The target was an antibiotic biosynthesis monooxygenase from Pseudomonas.

Target sequence: MLINAVSTLEIEIAEGNVSALRCCVANYISRFEKLPGCLAYGLTNSALHSNLWLLSGYWENKEAMRAHFIASEFNALIWMIGRRSLGVRFASYFPHTGGEA

Starting nanobody (VHH): EVQLVESGGGLVQPGRSLTLSCAASGFTFDNYFSGWYRQAPGKQRELVAAIFLENTNYADSVKGRFTISRDNAKNSIYLQMNSLRPEDTALYYCARSGDKNGRFYGFVWGQGTQVTVSS

Predicted complex (target, then binder):
């Protein structure tokens, strides 16, 4: 299966919220990775800024990714994160389209 | 220069409505978590309404009474507050996460607008 869409959620964590937030996010990840069209879903840290988390989804297609973003369970995750973080930024990425020769 | 400017606060009687506005300059609200927070005297700041992508969310204490909206063309977010109660009395802040350069610096905050609900 090829990756045809990538979603990223950059999260800045306040020091007092790390343990509670990690546990909650892990529960969501285990459910999201089983979603139709989801190839992988994971949480990583910035190598340079340990308080910056990256929540990444890897998708078979744009439609699967979009269906995830409008789902109530994703909305619940965003609310939980937004209440407990210093900032949240979303981005989507698609395969680099080769140029003509 | 990045700024958020709140307006629309005031003194109102219980049961009345107010609309808060937040205009942004120097950046947009698009792909950023944005919302309205409030801080009552002696309490911690709390998120009362948020908008992110196509989704809105509310604290349980304001569900059904408050509505957040975003107008990207006017670079603004709004909070419609209906059926106001004395416990809604607080300093209300508009906030957006991050900066317009895509770098992550926490929330950008406005100065706040006071809402006082008293008979």
């Amino acid at each position: 299966m090829l990756i045809n869409a990538v979603s990223t959620l950059e999260i800045e964590i306040a020091e007092g919220n790390v343990s509670a937030l990690r546990c909650c996010v892990a529960n969501y990840i285990s459910r999201f990775e089983k979603l139709p069209g989801c190839l992988a879903y994971g949480l990583t840290n910035s190598a340079l800024h340990s308080n910056l988390w990256l929540l990444s989804g890897y998708w078979e297609n744009k439609e699967a990714m979009r269906a995830h973003f409008i789902a109530s369970e994703f909305n619940a995750l965003i609310w939980m994160i937004g209440r407990r973080s210093l900032g949240v930024r979303f981005a989507s990425y698609f395969p680099h389209t080769g140029g003509e020769a | 220069e990045v700024q958020l400017v709140e307006s629309g606060g005031g003194l109102v009687q219980p049961g009345r409505s107010l609309t808060l506005s937040c205009a942004a300059s120097g950046f947009t609200f698009d792909n950023y978590f944005s919302g309205w927070y409030r801080q009552a005297p002696g309490k911690q700041r709390e998120l009362v309404a948020a908008i992110f992508l196509e989704n809105t969310n509310y604290a349980d204490s304001v569900k059904g009474r408050f509505t957040i909206s975003r107008d990207n063309a006017k670079n603004s977010i709004y909070l419609q507050m209906n059926s106001l109660r004395p416990e809604d009395t607080a300093l209300y802040y508009c906030a957006r996460s991050g900066d317009k350069n895509g770098r992550f610096y926490g929330f950008v905050w406005g100065q706040g607008t006071q809402v006082t609900v008293s008979s």

All structures and binding outcomes described here came from computed models of the complex, and none was measured.

The first trial, p.Asn57Leu in the binder's CDR2 (numbering is sequential along each chain), left predicted binding about the same. Asn57 had hydrogen-bonded to target Asn75 and rested against Trp79. Leucine traded the hydrogen bonds for packing against target Asn75, Ile78 and Trp79, while binder Ala50 lost touch with Trp79. Gains and losses may have cancelled, and the starting design remained the current lead.

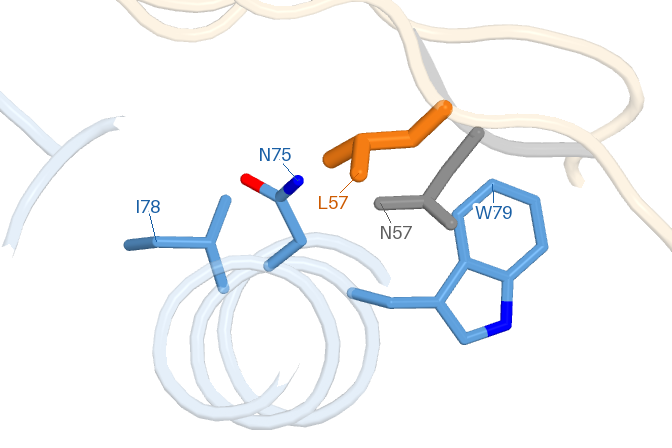
The p.Asn57Leu substitution, with the old side chain gray, the new one orange, and target Asn75, Ile78 and Trp79 blue. Each close-up shows one of several predicted models, with close polar atoms joined by dashes; only those that persist from model to model count as bonds in the text.

Trial 2 combined p.Phe52Thr with p.Tyr58Trp, and the predicted effect was strongly negative. In CDR2, Phe52 had sat against a hydrophobic patch of target Leu9, Phe74, Ile78 and Phe90, whereas Tyr58 only grazed target Trp79. The variant could not be placed reliably, so its contacts were unknown. Threonine was probably too small and polar for that patch, though the second substitution may have contributed.

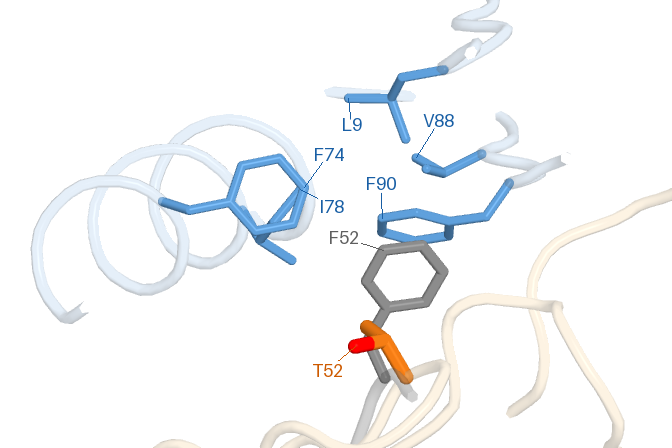
The p.Phe52Thr substitution beside target Leu9, Phe74, Ile78, Val88 and Phe90.

In trial 3, p.Tyr32Asp and p.Phe104Met together were predicted to improve binding. In CDR1, Asp32 kept the tyrosine's contact with target Arg89, and also reached Phe90 and hydrogen-bonded to its backbone. In CDR3, Phe104 had covered target Glu10, Glu12, Leu52 and Gly87 through Arg89, but Met104 only brushed Arg89. Elsewhere, the backbone of binder Asp99 gained a hydrogen bond to target Arg89, and binder Phe107 picked up target Val88. Neither substitution could be credited alone, and both entered the current lead.

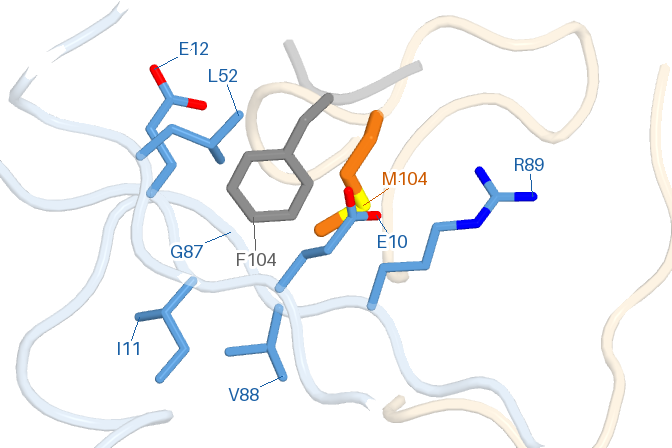
The p.Phe104Met substitution among target Glu10, Glu12, Leu52, Val88 and Arg89.

Trial 4 paired p.Phe52Leu with p.Lys100Arg and was predicted to impair binding severely. Binder Phe52 had been touching target Phe74, Ile78 and Phe90, while Lys100 in CDR3 hardly reached target Arg89. No dependable model of the new complex emerged. Since the lysine was peripheral and its charge was preserved, loss of the aromatic ring seemed the likelier cause.

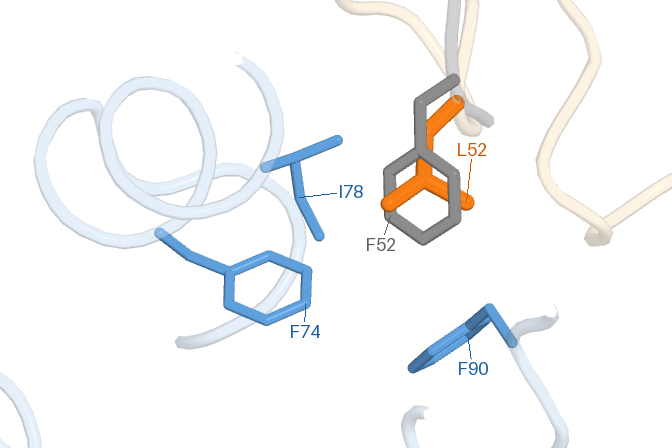
The p.Phe52Leu substitution with target Phe74, Ile78 and Phe90.

Trial 5 put p.Phe52Leu alongside p.Arg103Asp, with a large negative predicted effect. Binder Arg103 had made only glancing contact with target Arg89, and the variant's position was again uncertain. The charge reversal could have mattered, but two poor results sharing Leu52 suggested that hydrophobicity alone was not enough there.

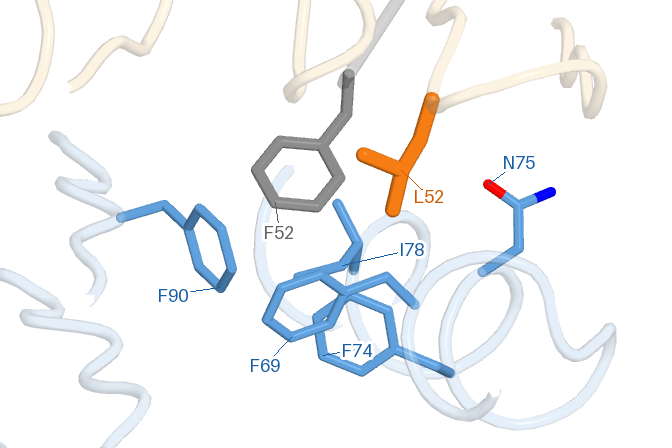
The p.Phe52Leu substitution amid target Phe69, Phe74, Asn75, Ile78 and Phe90.

On its own, p.Phe107Tyr in CDR3 was predicted to impair binding in trial 6. Tyrosine preserved the backbone hydrogen bond with target Leu86 and the packing against Leu86 and Gly87, but lost Val88. Binder Asp32 also let go of target Phe90, and binder Asp99 lost its hydrogen bond to Arg89. The added hydroxyl may have shifted how the binder lay along this target strand.

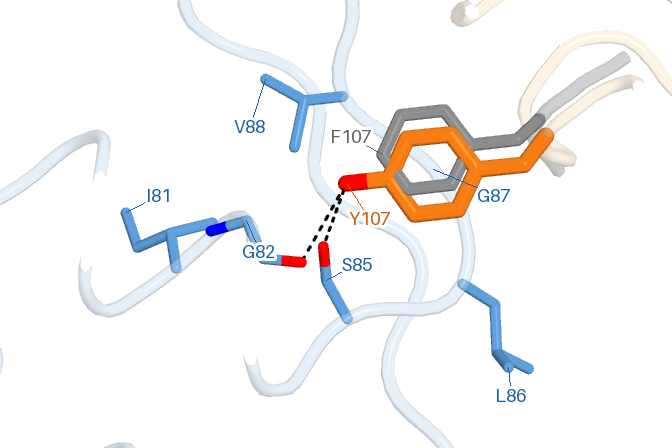
The p.Phe107Tyr substitution near target Leu86, Gly87 and Val88.

For trial 7, p.Phe33Tyr plus p.Phe107Met, the predicted effect was sharply negative. Phe33 in CDR1 had lain against Ile78 and Gly82 of a target helix, and tyrosine retained only Ile78. Met107 touched target Val88 but gave up Gly87 and Leu86, including the backbone hydrogen bond. Hydrogen bonds from binder Asp32 and Asp99 disappeared too. Contact thinned at both substituted sites, so either could have been responsible.

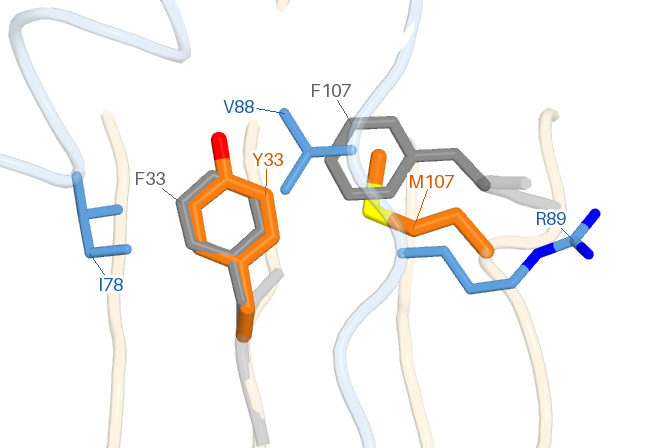
The p.Phe107Met and p.Phe33Tyr substitutions by target Ile78, Val88 and Arg89, with the old binder overlaid on the new pose.

Trial 8 introduced p.Leu53Asp and p.Asn57Asp, which were predicted to impair binding greatly. Binder Leu53 had leaned on target Phe69, and binder Asn57 had touched Trp79 while hydrogen-bonding to the Asn75 backbone. Modelling gave no trustworthy arrangement for the variant. Placing carboxylates beside aromatic side chains plausibly carried a desolvation cost, and aspartate also lacks asparagine's side-chain hydrogen-bond donor.

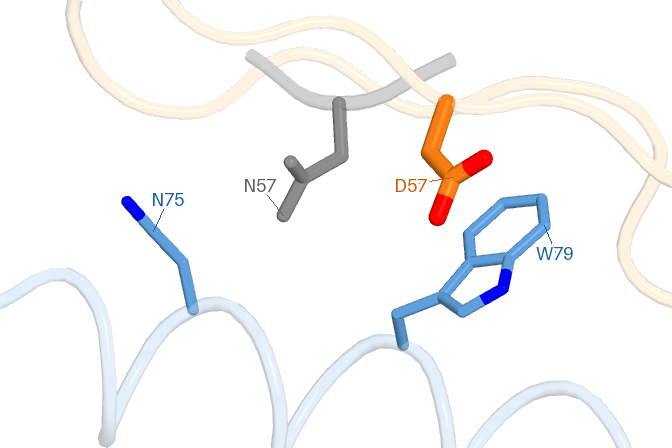
The p.Asn57Asp substitution next to target Asn75 and Trp79.

With p.Asp32Trp and p.Phe52Ile in trial 9, the predicted effect was strongly negative. Trp32 kept target Arg89 but lost Phe90, while Ile52 reached only target Phe90, leaving Phe74 and Ile78. Binder Asn31 and Phe33 gained backbone hydrogen bonds to the target strand, but framework residues Tyr37 and Leu47 lost target Gly82. The added strand pairing apparently could not make up for reduced contact with the helical part of the site.

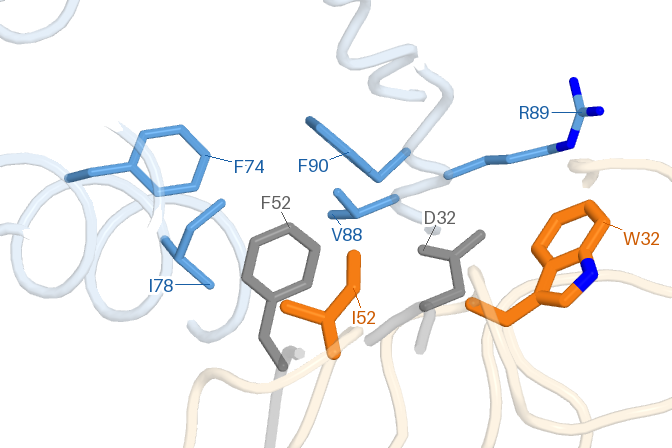
The p.Phe52Ile and p.Asp32Trp substitutions with target Phe74, Ile78, Val88, Arg89 and Phe90.

Trial 10, p.Arg103Leu with p.Phe107Ile, was predicted to impair binding by a wide margin. Binder Arg103 had scarcely met target Arg89, whereas binder Phe107 had lain along Leu86 through Val88 and paired with the Leu86 backbone. A beta-branched isoleucine might have fitted badly there, but without a reliable complex, and with two substitutions, that remained a guess.

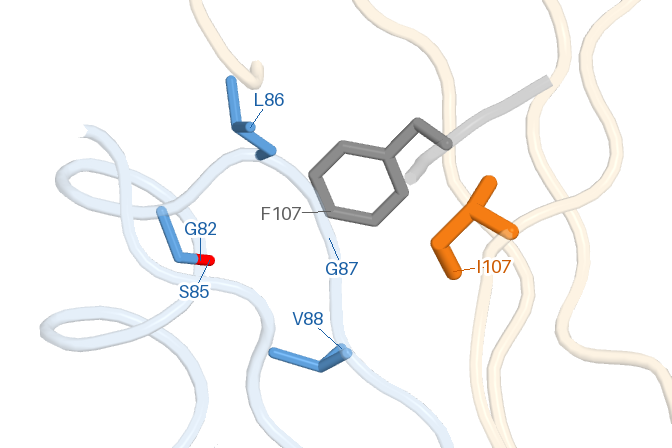
The p.Phe107Ile substitution alongside target Leu86, Gly87 and Val88.

In trial 11, p.Asp32Met and p.Met104Glu had a large negative predicted effect. Met32 still touched target Arg89 but no longer packed against Phe90 or bonded to its backbone. Glu104 made no lasting target contact, and binder Phe107 lost target Val88. Repulsion from target Glu10 and Glu12, which the original Phe104 had contacted, was one possible contributor.

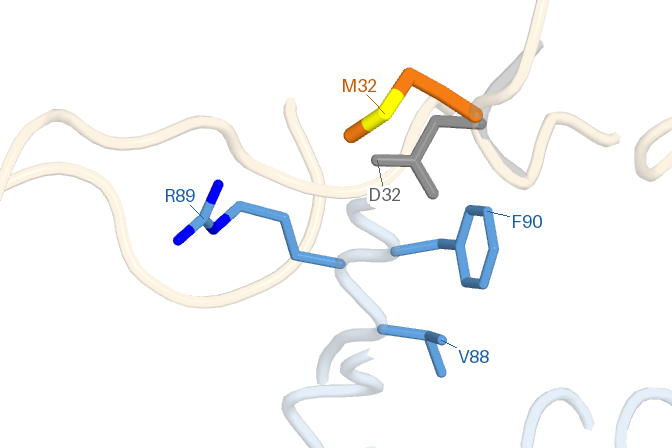
The p.Asp32Met substitution beside target Val88, Arg89 and Phe90.

Trial 12 made p.Asp32Glu and p.Asn55Met, and the predicted effect was negative. Although just one methylene longer than aspartate, Glu32 only skimmed target Arg89 and Phe90. Met55 in CDR2 packed against target Ile70 and Asn75 but lacked the asparagine's hydrogen bond to the Phe69 backbone. Binder Asp99 exchanged its backbone hydrogen bond to target Arg89 for a salt bridge, which seemingly did not cover the losses.

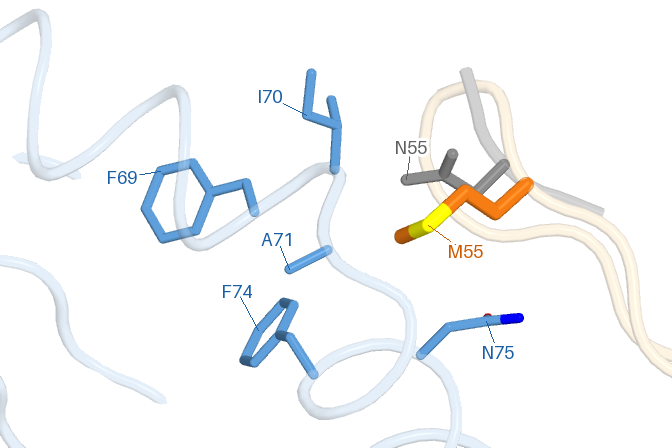
The p.Asn55Met substitution near target Phe69, Ile70 and Asn75.

Together, p.Phe33Pro and p.Phe52Trp were predicted to impair binding severely in trial 13. Both binder phenylalanines had rested on target Ile78, and the variant found no convincing placement. Proline removes a backbone NH and restricts loop shape, while tryptophan may have been too bulky for the patch around target Phe74 and Phe90. Their effects could not be separated.

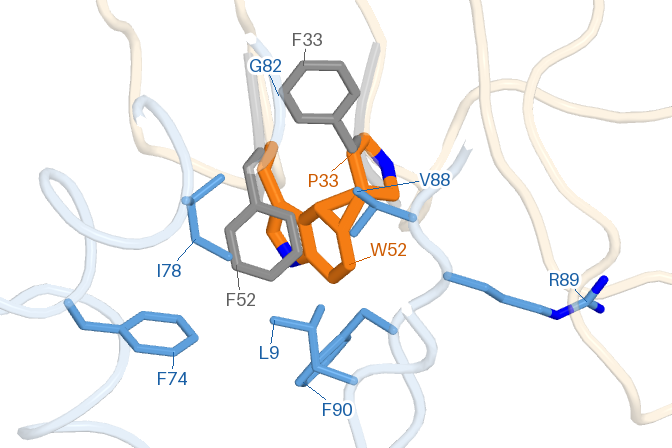
The p.Phe52Trp and p.Phe33Pro variant overlaid on the earlier pose, with target Phe74, Ile78, Gly82, Val88 and Phe90.

Trial 14 tested p.Phe52Ser alone, and its predicted effect was strongly negative. With a small polar side chain replacing the ring that had contacted target Phe74, Ile78 and Phe90, the complex could no longer be modelled with confidence. This result belonged to binder position 52 alone and supported reading Phe52 as a hydrophobic anchor.

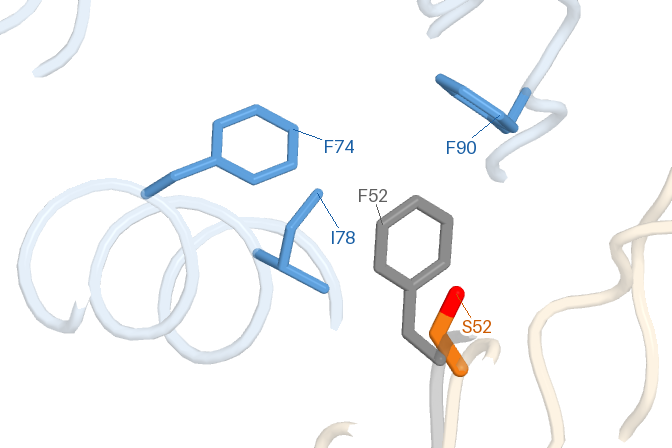
The p.Phe52Ser variant overlaid on the earlier pose, with target Phe74, Ile78 and Phe90.

In trial 15, p.Asp32Asn was predicted to improve binding. Like aspartate, asparagine packed against target Arg89 and Phe90 and hydrogen-bonded to the Phe90 backbone. Elsewhere, binder Met104 gained target Ile11, binder Asp99 lost its hydrogen bond to Arg89, and binder Tyr105 lost target Leu52. These contacts did not clearly explain the gain, but a negative charge at position 32 was evidently unnecessary despite the nearby arginine. The variant became the current lead.

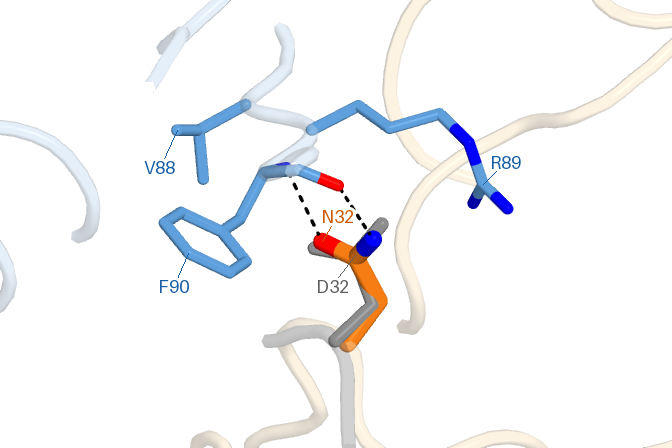
The p.Asp32Asn substitution against target Val88, Arg89 and Phe90.

Trial 16 combined p.Asn32Tyr with p.Phe107Leu, and the predicted effect was positive. The restored Tyr32 gave up target Phe90 but both packed against Arg89 and hydrogen-bonded to it. Leu107 retained only packing against target Leu86, without the backbone hydrogen bond. Meanwhile, binder Asn31 and Phe33 formed backbone hydrogen bonds with target Phe90 and Val88, respectively, and binder Phe52 reached target Leu9. Some binder contacts with target Trp79 and Gly82 were lost. The pair may have let CDR1 settle along the target strand with the Phe52 anchor intact, and both substitutions passed into the current lead.

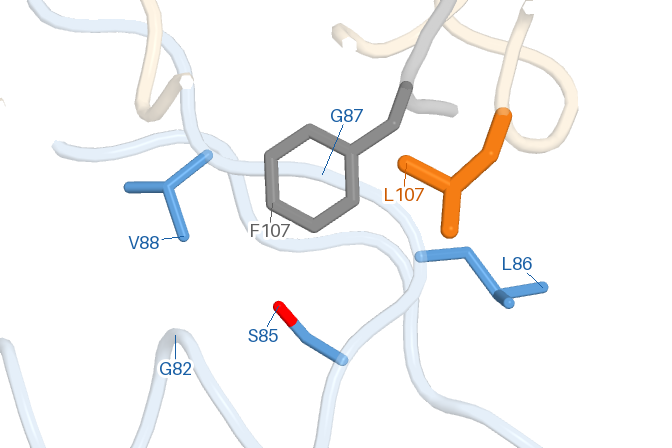
The p.Phe107Leu substitution by target Leu86, Gly87 and Val88.

The substitutions of trial 17, p.Phe33Trp and p.Met104Gly, were predicted to impair binding greatly. Trp33 maintained backbone pairing with target Val88 but lost Ile78. By now Met104 had been lying across target Glu10, Ile11 and Gly87 through Arg89, and glycine left just a faint contact with Glu12. Binder Asp99 and Gly102 also lost their polar links to target Arg89. Lost CDR3 packing, a more flexible loop and an oversized CDR1 ring could all have contributed.

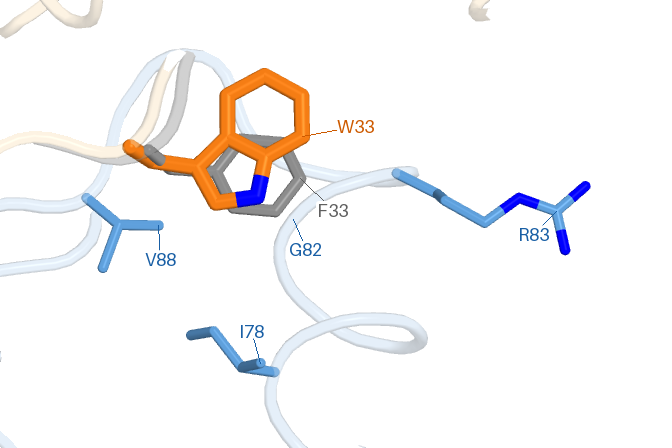
The p.Phe33Trp substitution with target Ile78, Gly82, Arg83 and Val88.

For p.Gly106Pro in trial 18, the predicted effect was large and negative. The backbone of this CDR3 glycine had hydrogen-bonded to target Glu12, whereas proline held no steady contact. Binder Tyr32 and Gly102 lost their hydrogen bonds to target Arg89, and new contacts from binder Ser97 and Arg103 did not compensate. Proline's missing amide hydrogen and constrained backbone offered a likely explanation.

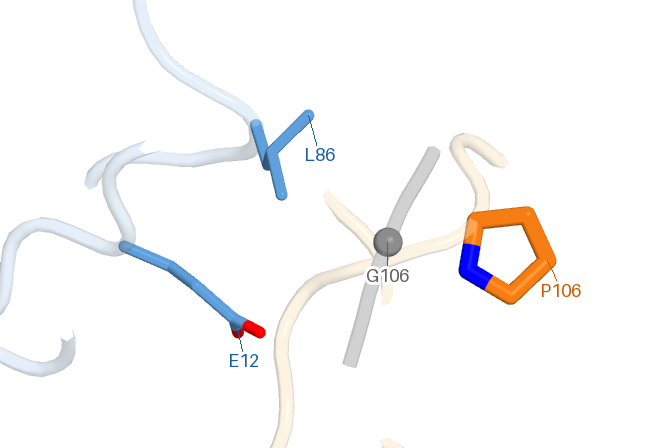
The p.Gly106Pro substitution near target Glu12 and Leu86.

The best design overall was the one from trial 16: EVQLVESGGGLVQPGRSLTLSCAASGFTFDNYFSGWYRQAPGKQRELVAAIFLENTNYADSVKGRFTISRDNAKNSIYLQMNSLRPEDTALYYCARSGDKNGRMYGLVWGQGTQVTVSS

Its modelled interface was confident, and its predicted binding was far better than that of the starting design. Because position 32 had passed through aspartate and asparagine and back to tyrosine, the only net substitutions were p.Phe104Met and p.Phe107Leu.

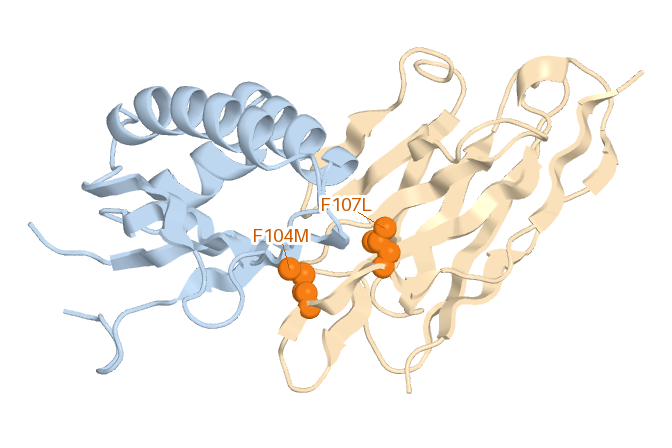
The whole final complex, with the target pale blue, the binder pale orange and side chains that differ from the start as orange spheres.

Overall, the predictions favored a binder that covered the target's hydrophobic patch and paired with the adjacent strand. The clearest preference was phenylalanine at binder position 52, against target Leu9, Phe74, Ile78, Val88 and Phe90. Every variant that replaced it fared much worse, although only serine was tested alone. Binder Phe33 bridged the target helix and strand, and its backbone and that of Asn31 paired with target Val88 and Phe90. Around this core, the best model kept binder Leu47 and Leu53 against target Trp79 and Phe69, with neutral hydrogen-bonding asparagines at 55 and 57. Leucine was also tolerated at 57, and tyrosine, asparagine and aspartate each served at 32, depending on the rest of the binder.

In CDR3, the predictions favored methionine at 104 across the target strands, glycine at 106 for its backbone bond to target Glu12, and leucine at 107 beside target Leu86 in combination with Tyr32. Binder Asp99 supplied a salt bridge to target Arg89. Single substitutions argued directly against Ser52, Pro106 and Tyr107. Paired substitutions argued, less firmly, against replacing Phe33 and against acidic side chains at binder positions 53, 57 and 104.